Scientist: The target is a putative bacterial pterin-4-alpha-carbinolamine dehydratase: MIELSSKQCTESPGDGSALGQDETEELLSSLEPRWQLGEERKSISFTFTFDNYYQTMAFVNVVAQIAHQQNHHPELLISYRQCNIRYSTHSVGGLSVNDFICAAKINIAQKL

The starting minibinder is: MEIVSVAEAMRLLEEFLDEMLGDPKSGAVARFDMDPAEEVDDPNVNVIRLIALKDGEEYRLPIYYDKD

Structure prediction before any mutation:
Amino acid sequence: MIELSSKQCTESPGDGSALGQDETEELLSSLEPRWQLGEERKSISFTFTFDNYYQTMAFVNVVAQIAHQQNHHPELLISYRQCNIRYSTHSVGGLSVNDFICAAKINIAQKL
Amino acid sequence: MEIVSVAEAMRLLEEFLDEMLGDPKSGAVARFDMDPAEEVDDPNVNVIRLIALKDGEEYRLPIYYDKD
Repeated sequence: MIELSSKQCTESPGDGSALGQDETEELLSSLEPRWQLGEERKSISFTFTFDNYYQTMAFVNVVAQIAHQQNHHPELLISYRQCNIRYSTHSVGGLSVNDFICAAKINIAQKL
Repeated sequence: MEIVSVAEAMRLLEEFLDEMLGDPKSGAVARFDMDPAEEVDDPNVNVIRLIALKDGEEYRLPIYYDKD
């Protein structure tokens, strides 16, 4: 977890192909248990719920900044007190290590 | 099209979301993603694509920004 969150996303993760099942399960096991694996192992997602709108917006800003810094971007679905964040890597047609690096960074930043 | 700084893009993102989602009674939802702006021939330009559904109406805002 901490080690993964310290890594940086790269332009060509791995060998350019999506992670296999064993790799995906290993990386997913290192994240907060509530991260969910999407269909066909093509994405991971987490739904955050907040006490108020200001916390929701603070989270959105953090996610946008991480996406900018890492040049790896999620999709967000946002409502007043809730945010669903979903990571995937289009260039490999599924998941890459970058998705898990960014998810780990989100977990760490959640406490700030 | 106007290409803004990252700082201005974040301000515009926050302003849009506040307008759409800031009232708990509306029940509005929004989503966005951030991608390279394929319609712009400049690899340093990204776009934040915002879509909100509020009171049965859809609002869209693309924000083009220079990631450097």

All structures and binding outcomes here are computed predictions, not measurements.

The first variant is Ala28Gly/Ile63Leu. Binder loop residue Ala28 grazes target Ile78 and Ser79, while Ile63 makes no steady contact. Would you expect a destabilised complex?

Colleague: No, stability likely stays about the same, so the start remains the incumbent. Neither position changes its contacts.

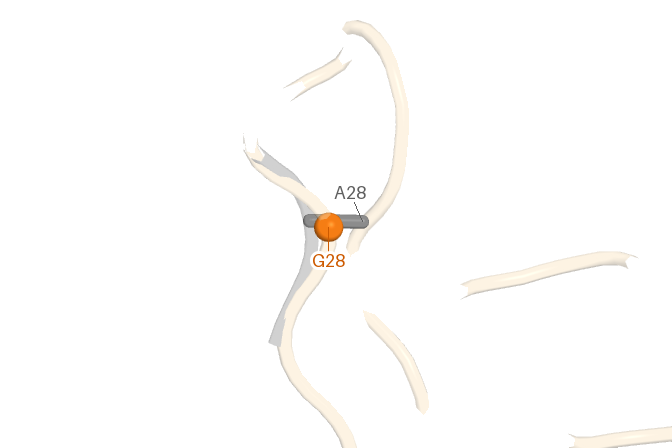
Ala28Gly, with old side chains gray and new ones orange; target residues, blue elsewhere, are too distant to appear. Only one of the repeated predictions is pictured each time, with dashes for its possible hydrogen bonds; the text goes by what most predictions agree on, which may be fewer bonds.

Scientist: In the binder's first strand, Ala30 pairs with target Ile78 through the backbone, and Phe32 packs against target Val60, Leu76 and Ile78. Does Ala30Glu/Phe32Met make a stronger partner?

Colleague: No, a far weaker one is predicted. Met32 keeps those contacts, but Glu30 loses the pairing, and binder Asp18 loses a hydrogen bond to target Tyr53. Disturbed strand pairing may be responsible.

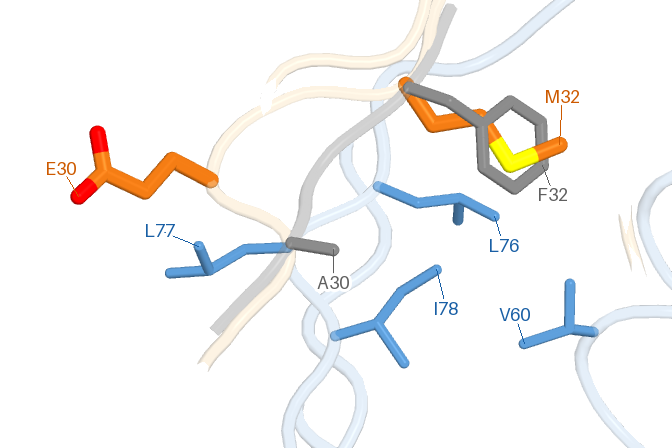
Ala30Glu/Phe32Met with target Val60, Leu76, Leu77 and Ile78.

Scientist: Asn46, in the binder's second strand, brushes target Asn71 and His73. With Asn46Thr, is binding tightened or loosened?

Colleague: Seemingly neither, as modelled. Thr46 has no steady contact. Binder Lys67 gains a hydrogen bond to target Asn71, perhaps offsetting binder Phe32 parting from target Val60 and Ile78.

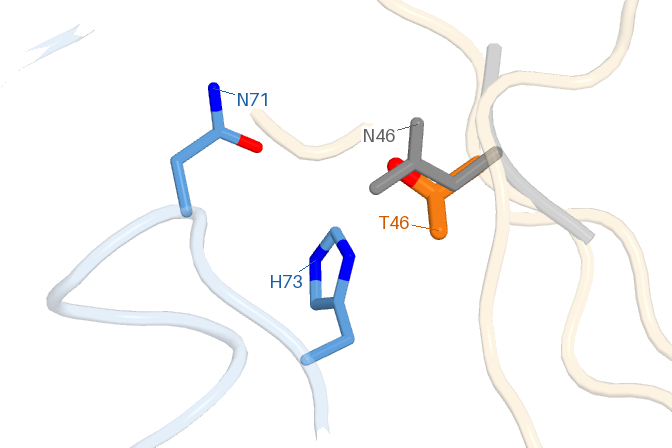
Asn46Thr with target Asn71 and His73.

Scientist: Would Val4Ile, at a binder loop position without lasting target contact, destabilise the complex?

Colleague: No, predicted stability is much the same. The larger side chain also stays off the interface.

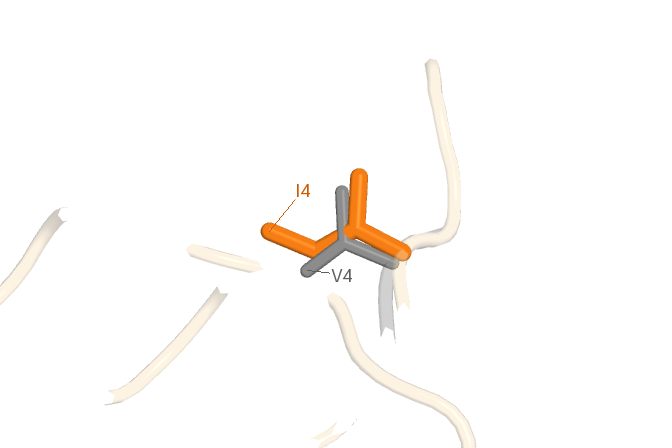
Val4Ile, with no target residue close enough to draw.

Scientist: Binder loop residue Pro24 rests against target Tyr80. Does Pro24Glu give a stronger partner than the incumbent?

Colleague: Yes, it is predicted to, and it becomes the incumbent. Glu24 keeps the Tyr80 contact and forms a salt bridge with target Arg81. That charge pairing probably explains the gain.

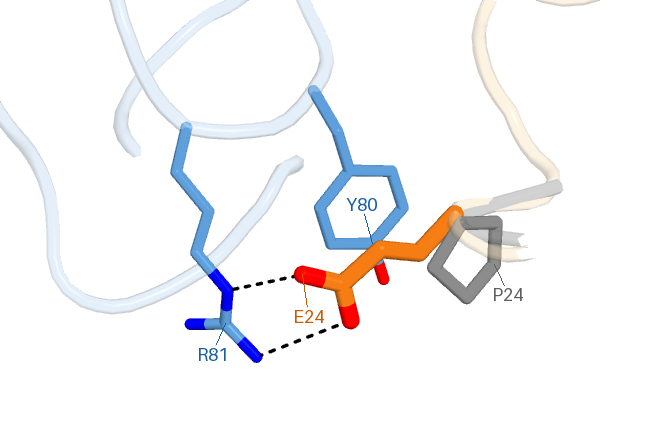
Pro24Glu with target Tyr80 and Arg81.

Scientist: Val6 in the binder's helix touches target His68, while the binder's terminal Asp68 has no steady contact. Does Val6Phe/Asp68Asn tighten or loosen binding?

Colleague: It tightens predicted binding, and both substitutions carry forward. Phe6 spans target Ala64, Gln65 and His68. Binder Met10 and Glu14 now reach target Asn61, the latter with a hydrogen bond. The ring's broader coverage of the target helix is the likely cause, though it is not isolated.

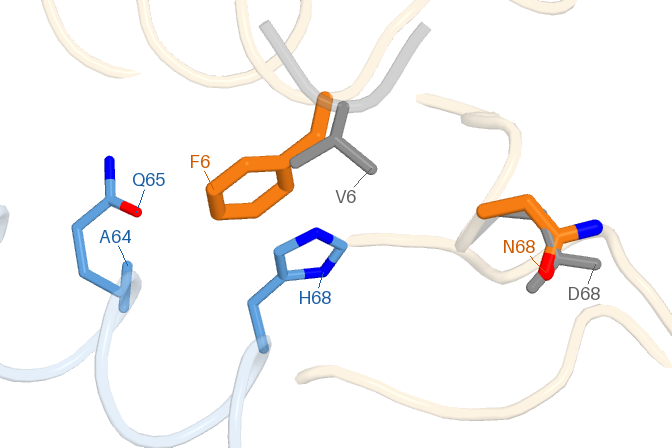
Val6Phe/Asp68Asn with target Ala64, Gln65 and His68.

Scientist: Binder helix residue Glu14 lies against target Met57 and Asn61, hydrogen-bonding to the latter. Binder Glu57 is off the interface. Would Glu14Asn/Glu57Lys destabilise the complex?

Colleague: No, stability likely holds, and the incumbent stays. The shorter Asn14 loses the packing but keeps the hydrogen bond, which may suffice.

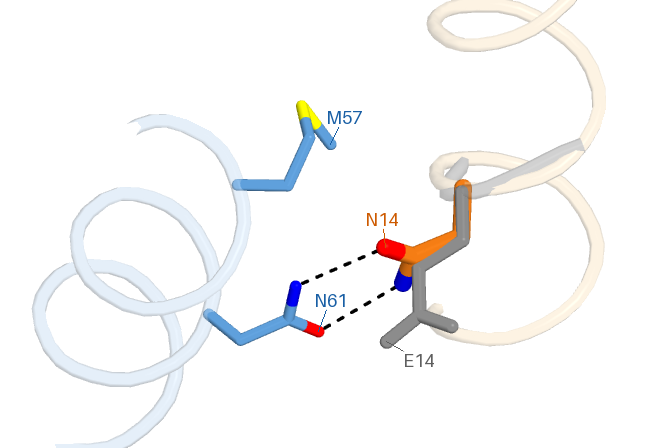
Glu14Asn with target Met57 and Asn61.

Scientist: Leu13Ala/Glu14Asn repeats that substitution and trims binder Leu13, which skims target Val60. Is this a stronger partner?

Colleague: No, a roughly equivalent one in the prediction. Ala13 loses contact, and Asn14 again bonds to target Asn61. Leu13 apparently adds little to the interface.

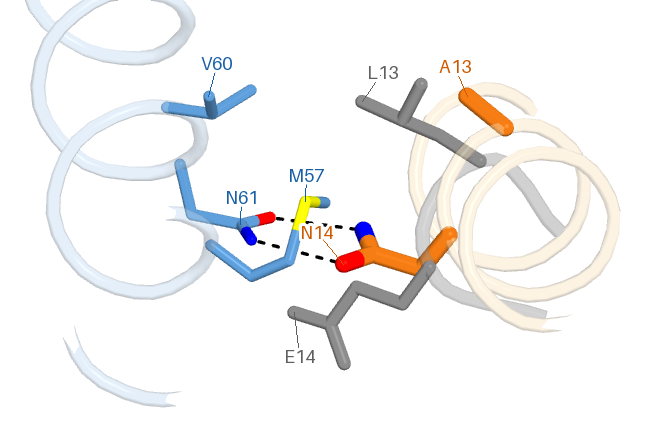
Leu13Ala/Glu14Asn with target Met57, Val60 and Asn61.

Scientist: Next is Phe6Tyr/Met10Leu/Leu17Phe/Asp23Thr. Binder Phe6 and Met10 cover the target helix around Ala64, Leu17 meets target Met57 and Ile78, and loop residue Asp23 grazes target Tyr80. Tightened or loosened?

Colleague: Greatly loosened, by the look of the model. Tyr6 hydrogen-bonds to target Ala64 and Gln65 instead of packing there, Leu10 makes only faint contact, and Phe17 adds target Val60. Lost packing may outweigh the additions, but no single substitution can be blamed.

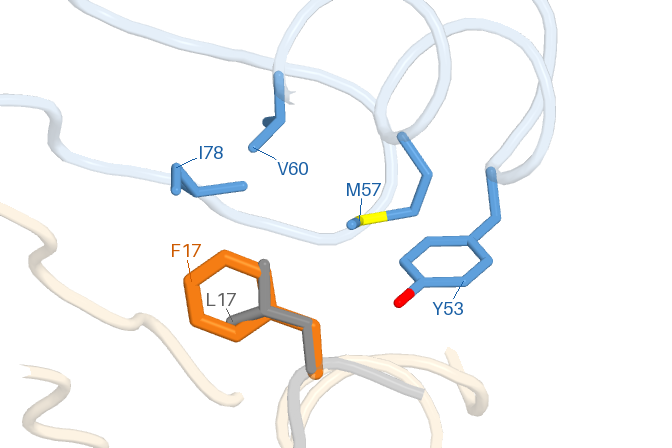
Leu17Phe with target Tyr53, Met57, Val60 and Ile78.

Scientist: Leu21, late in the binder's helix, nestles against target Tyr53, Ile78 and Ser79. Would you expect Leu21Asp to destabilise the complex?

Colleague: Yes, likely by a lot. Asp21 bonds to the backbone of target Tyr80 but leaves Ile78 and Ser79, and binder Asp18 loses its hydrogen bonds to target Tyr53. A carboxylate is probably costly to bury in this largely hydrophobic patch.

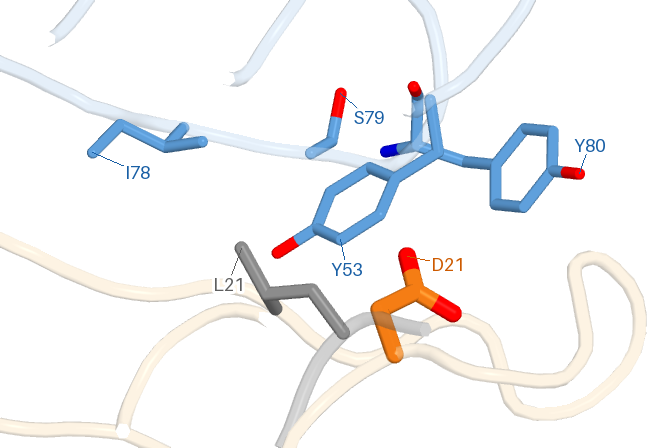
Leu21Asp with target Tyr53, Ile78, Ser79 and Tyr80.

Scientist: Asp41Gly/Glu57Lys alters a binder loop and the third strand, at positions off the interface. Does the target get a stronger partner?

Colleague: No, a comparable one is expected. Neither new residue engages the target, which may be why the charge change matters little.

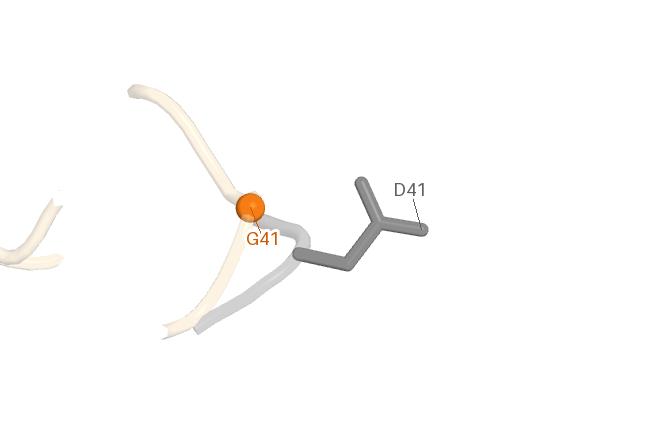
Asp41Gly, with no target residue within drawing range.

Scientist: Gly22, at the end of the binder's helix, lightly touches target Tyr53 and Tyr80. With Gly22Pro, is binding tightened or loosened?

Colleague: Loosened, the prediction suggests. Pro22 brushes only Tyr80, and binder Glu14 stops packing against target Asn61. Proline lacks a backbone amide hydrogen and may distort the helix end.

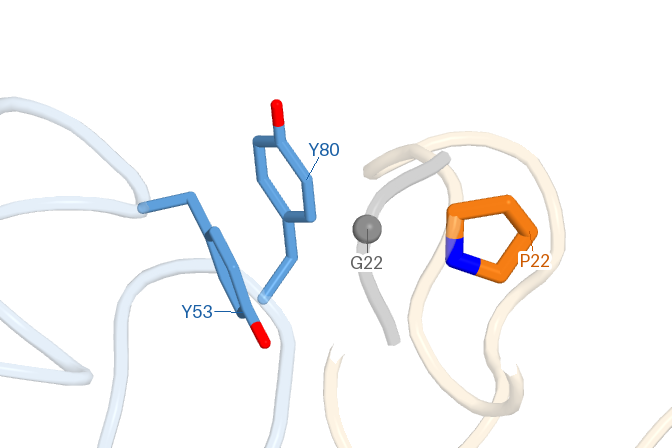
Gly22Pro with target Tyr53 and Tyr80.

Scientist: Binder Glu14 contacts target Met57 and Asn61, and Ala30 pairs with target Ile78. Would Glu14Tyr/Ala30Tyr destabilise the complex?

Colleague: Yes, a large destabilisation is predicted. Tyr14 trades the Asn61 hydrogen bond for one to the backbone of Met57. Tyr30 keeps its pairing and leans on Ile78. The contacts alone don't explain so large a loss.

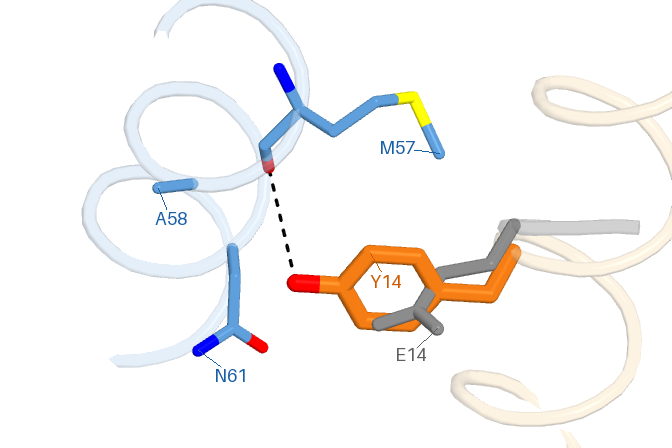
Glu14Tyr with target Met57, Ala58 and Asn61.

Scientist: Now Lys25Glu/Phe32Met/Asp33Thr/Pro36Lys. In the incumbent, Phe32 touches target Ala64, Leu76 and Ile78, Asp33 sits near target Glu75, and the other two lack steady contacts. Is this a stronger partner?

Colleague: Yes, a stronger one as modelled, and it becomes the incumbent. Met32 keeps Leu76 and Ile78, while Thr33 and binder Arg31 pack against Glu75. Relief of repulsion between two acids is a plausible reason, although the four substitutions come together.

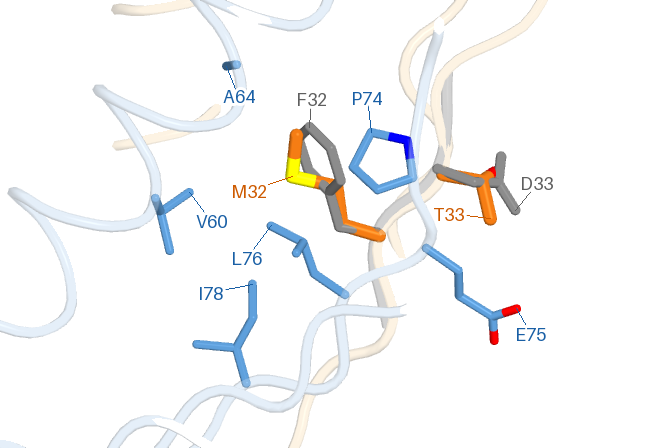
Phe32Met/Asp33Thr with target Ala64, Glu75, Leu76 and Ile78.

Scientist: Binder strand residue Met34 lies against target Ala64, Ala67 and His73, and Asp23 skims target Tyr80. Does Asp23Trp/Met34Leu tighten or loosen binding?

Colleague: It loosens predicted binding. Trp23 still only skims Tyr80, and Leu34 packs against His73 alone. Branched leucine may lack the reach to meet both alanines.

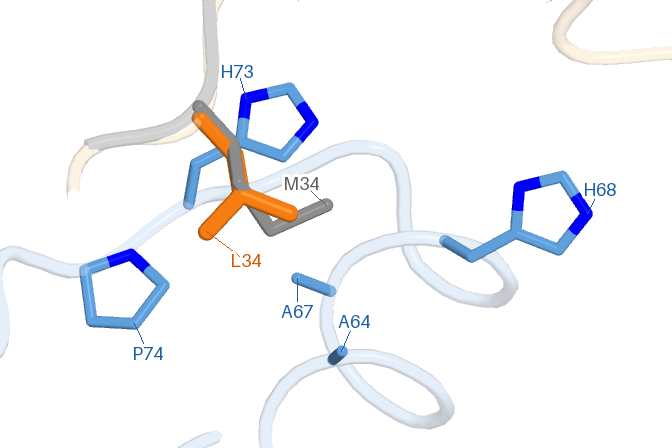
Met34Leu with target Ala64, Ala67 and His73.

Scientist: Consider Phe6Lys/Leu17Met/Arg31Phe/Met32Phe. Binder Phe6 covers target Ala64, Gln65 and His68, and Arg31 forms a salt bridge with target Glu75. Binder Leu17 and Met32 both touch target Ile78. Would the complex be destabilised?

Colleague: Yes, likely so. Met17 preserves its contacts, but Lys6 keeps only His68, Phe31 cannot form the salt bridge, and Phe32 loses Ile78. Any of these losses could contribute.

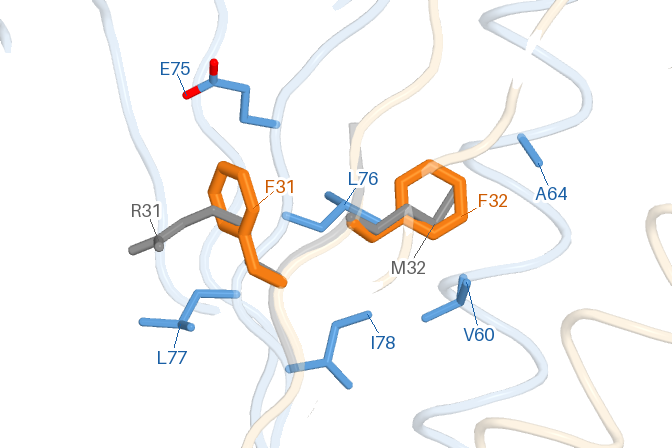
Arg31Phe/Met32Phe with target Glu75, Leu76, Leu77 and Ile78.

Scientist: Lys67, in the binder's tail, brushes target His68 and Asn71. Does Lys67Ser make a stronger partner?

Colleague: No, a similar one is predicted, so the incumbent stays. Ser67 grazes only His68, suggesting that the long charged side chain is dispensable.

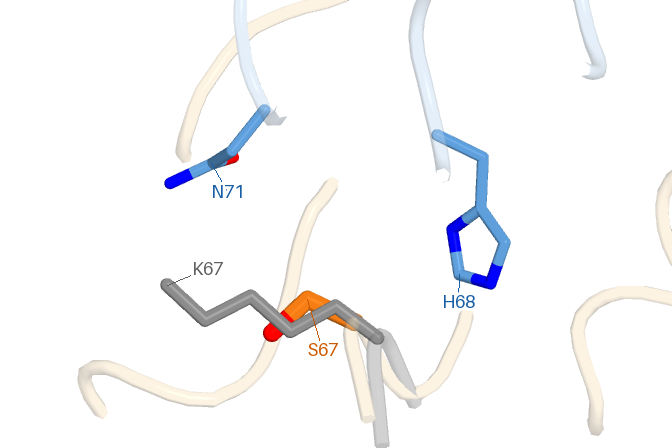
Lys67Ser with target His68 and Asn71.

Scientist: Binder Ala30 has its backbone hydrogen bond to target Ile78. With Ala30Tyr alone, is binding tightened or loosened?

Colleague: Loosened, going by the model. The bond survives, but binder Leu17 loses target Ile78, and binder Thr33 loses target Glu75. The bulky ring may shift the surrounding fit.

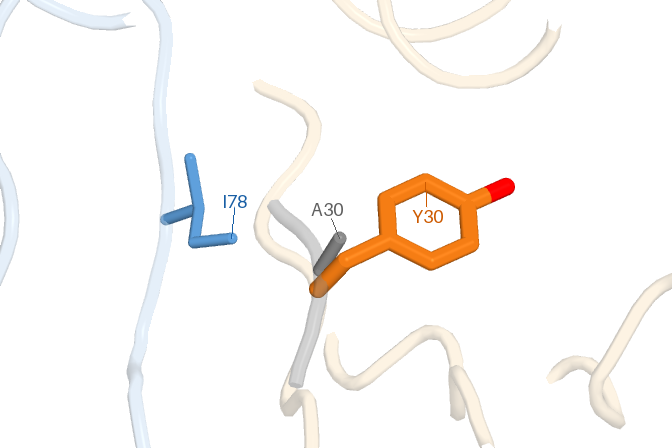
Ala30Tyr with target Ile78.

Scientist: Which variant is best overall?

Colleague: The one carrying Val6Phe/Pro24Glu/Lys25Glu/Phe32Met/Asp33Thr/Pro36Lys/Asp68Asn. Its interface is confidently modelled, and its predicted binding is far better than the start's: MEIVSFAEAMRLLEEFLDEMLGDEESGAVARMTMDKAEEVDDPNVNVIRLIALKDGEEYRLPIYYDKN

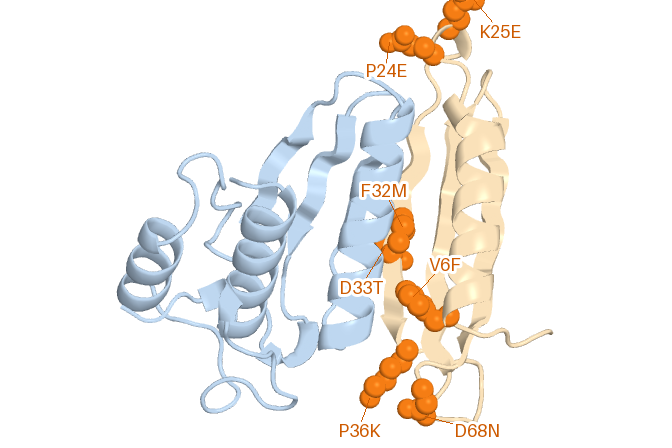
The final complex, with the target pale blue, the binder pale orange and side chains that differ from the start as orange spheres.

Scientist: What does this target want from a binder?

Colleague: The predictions favor a binder helix with hydrophobic side chains: Phe6 and Met10 near target Ala64, and Leu17 and Leu21 around target Ile78. Polar residues complement them, with Glu or Asn at 14 bonding to target Asn61, Asp18 to target Tyr53, and loop Glu24 pairing with target Arg81.

They also favor a binder strand that pairs with the backbone of target Leu76 and Ile78. It carries a small residue at 30, a hydrophobic one at 32, Arg31 and a neutral residue at 33 beside target Glu75, and a long, flexible Met34.

They disfavor an acid at binder position 21, proline at 22 and bulk at 30, while substitutions confined to positions off the interface change little.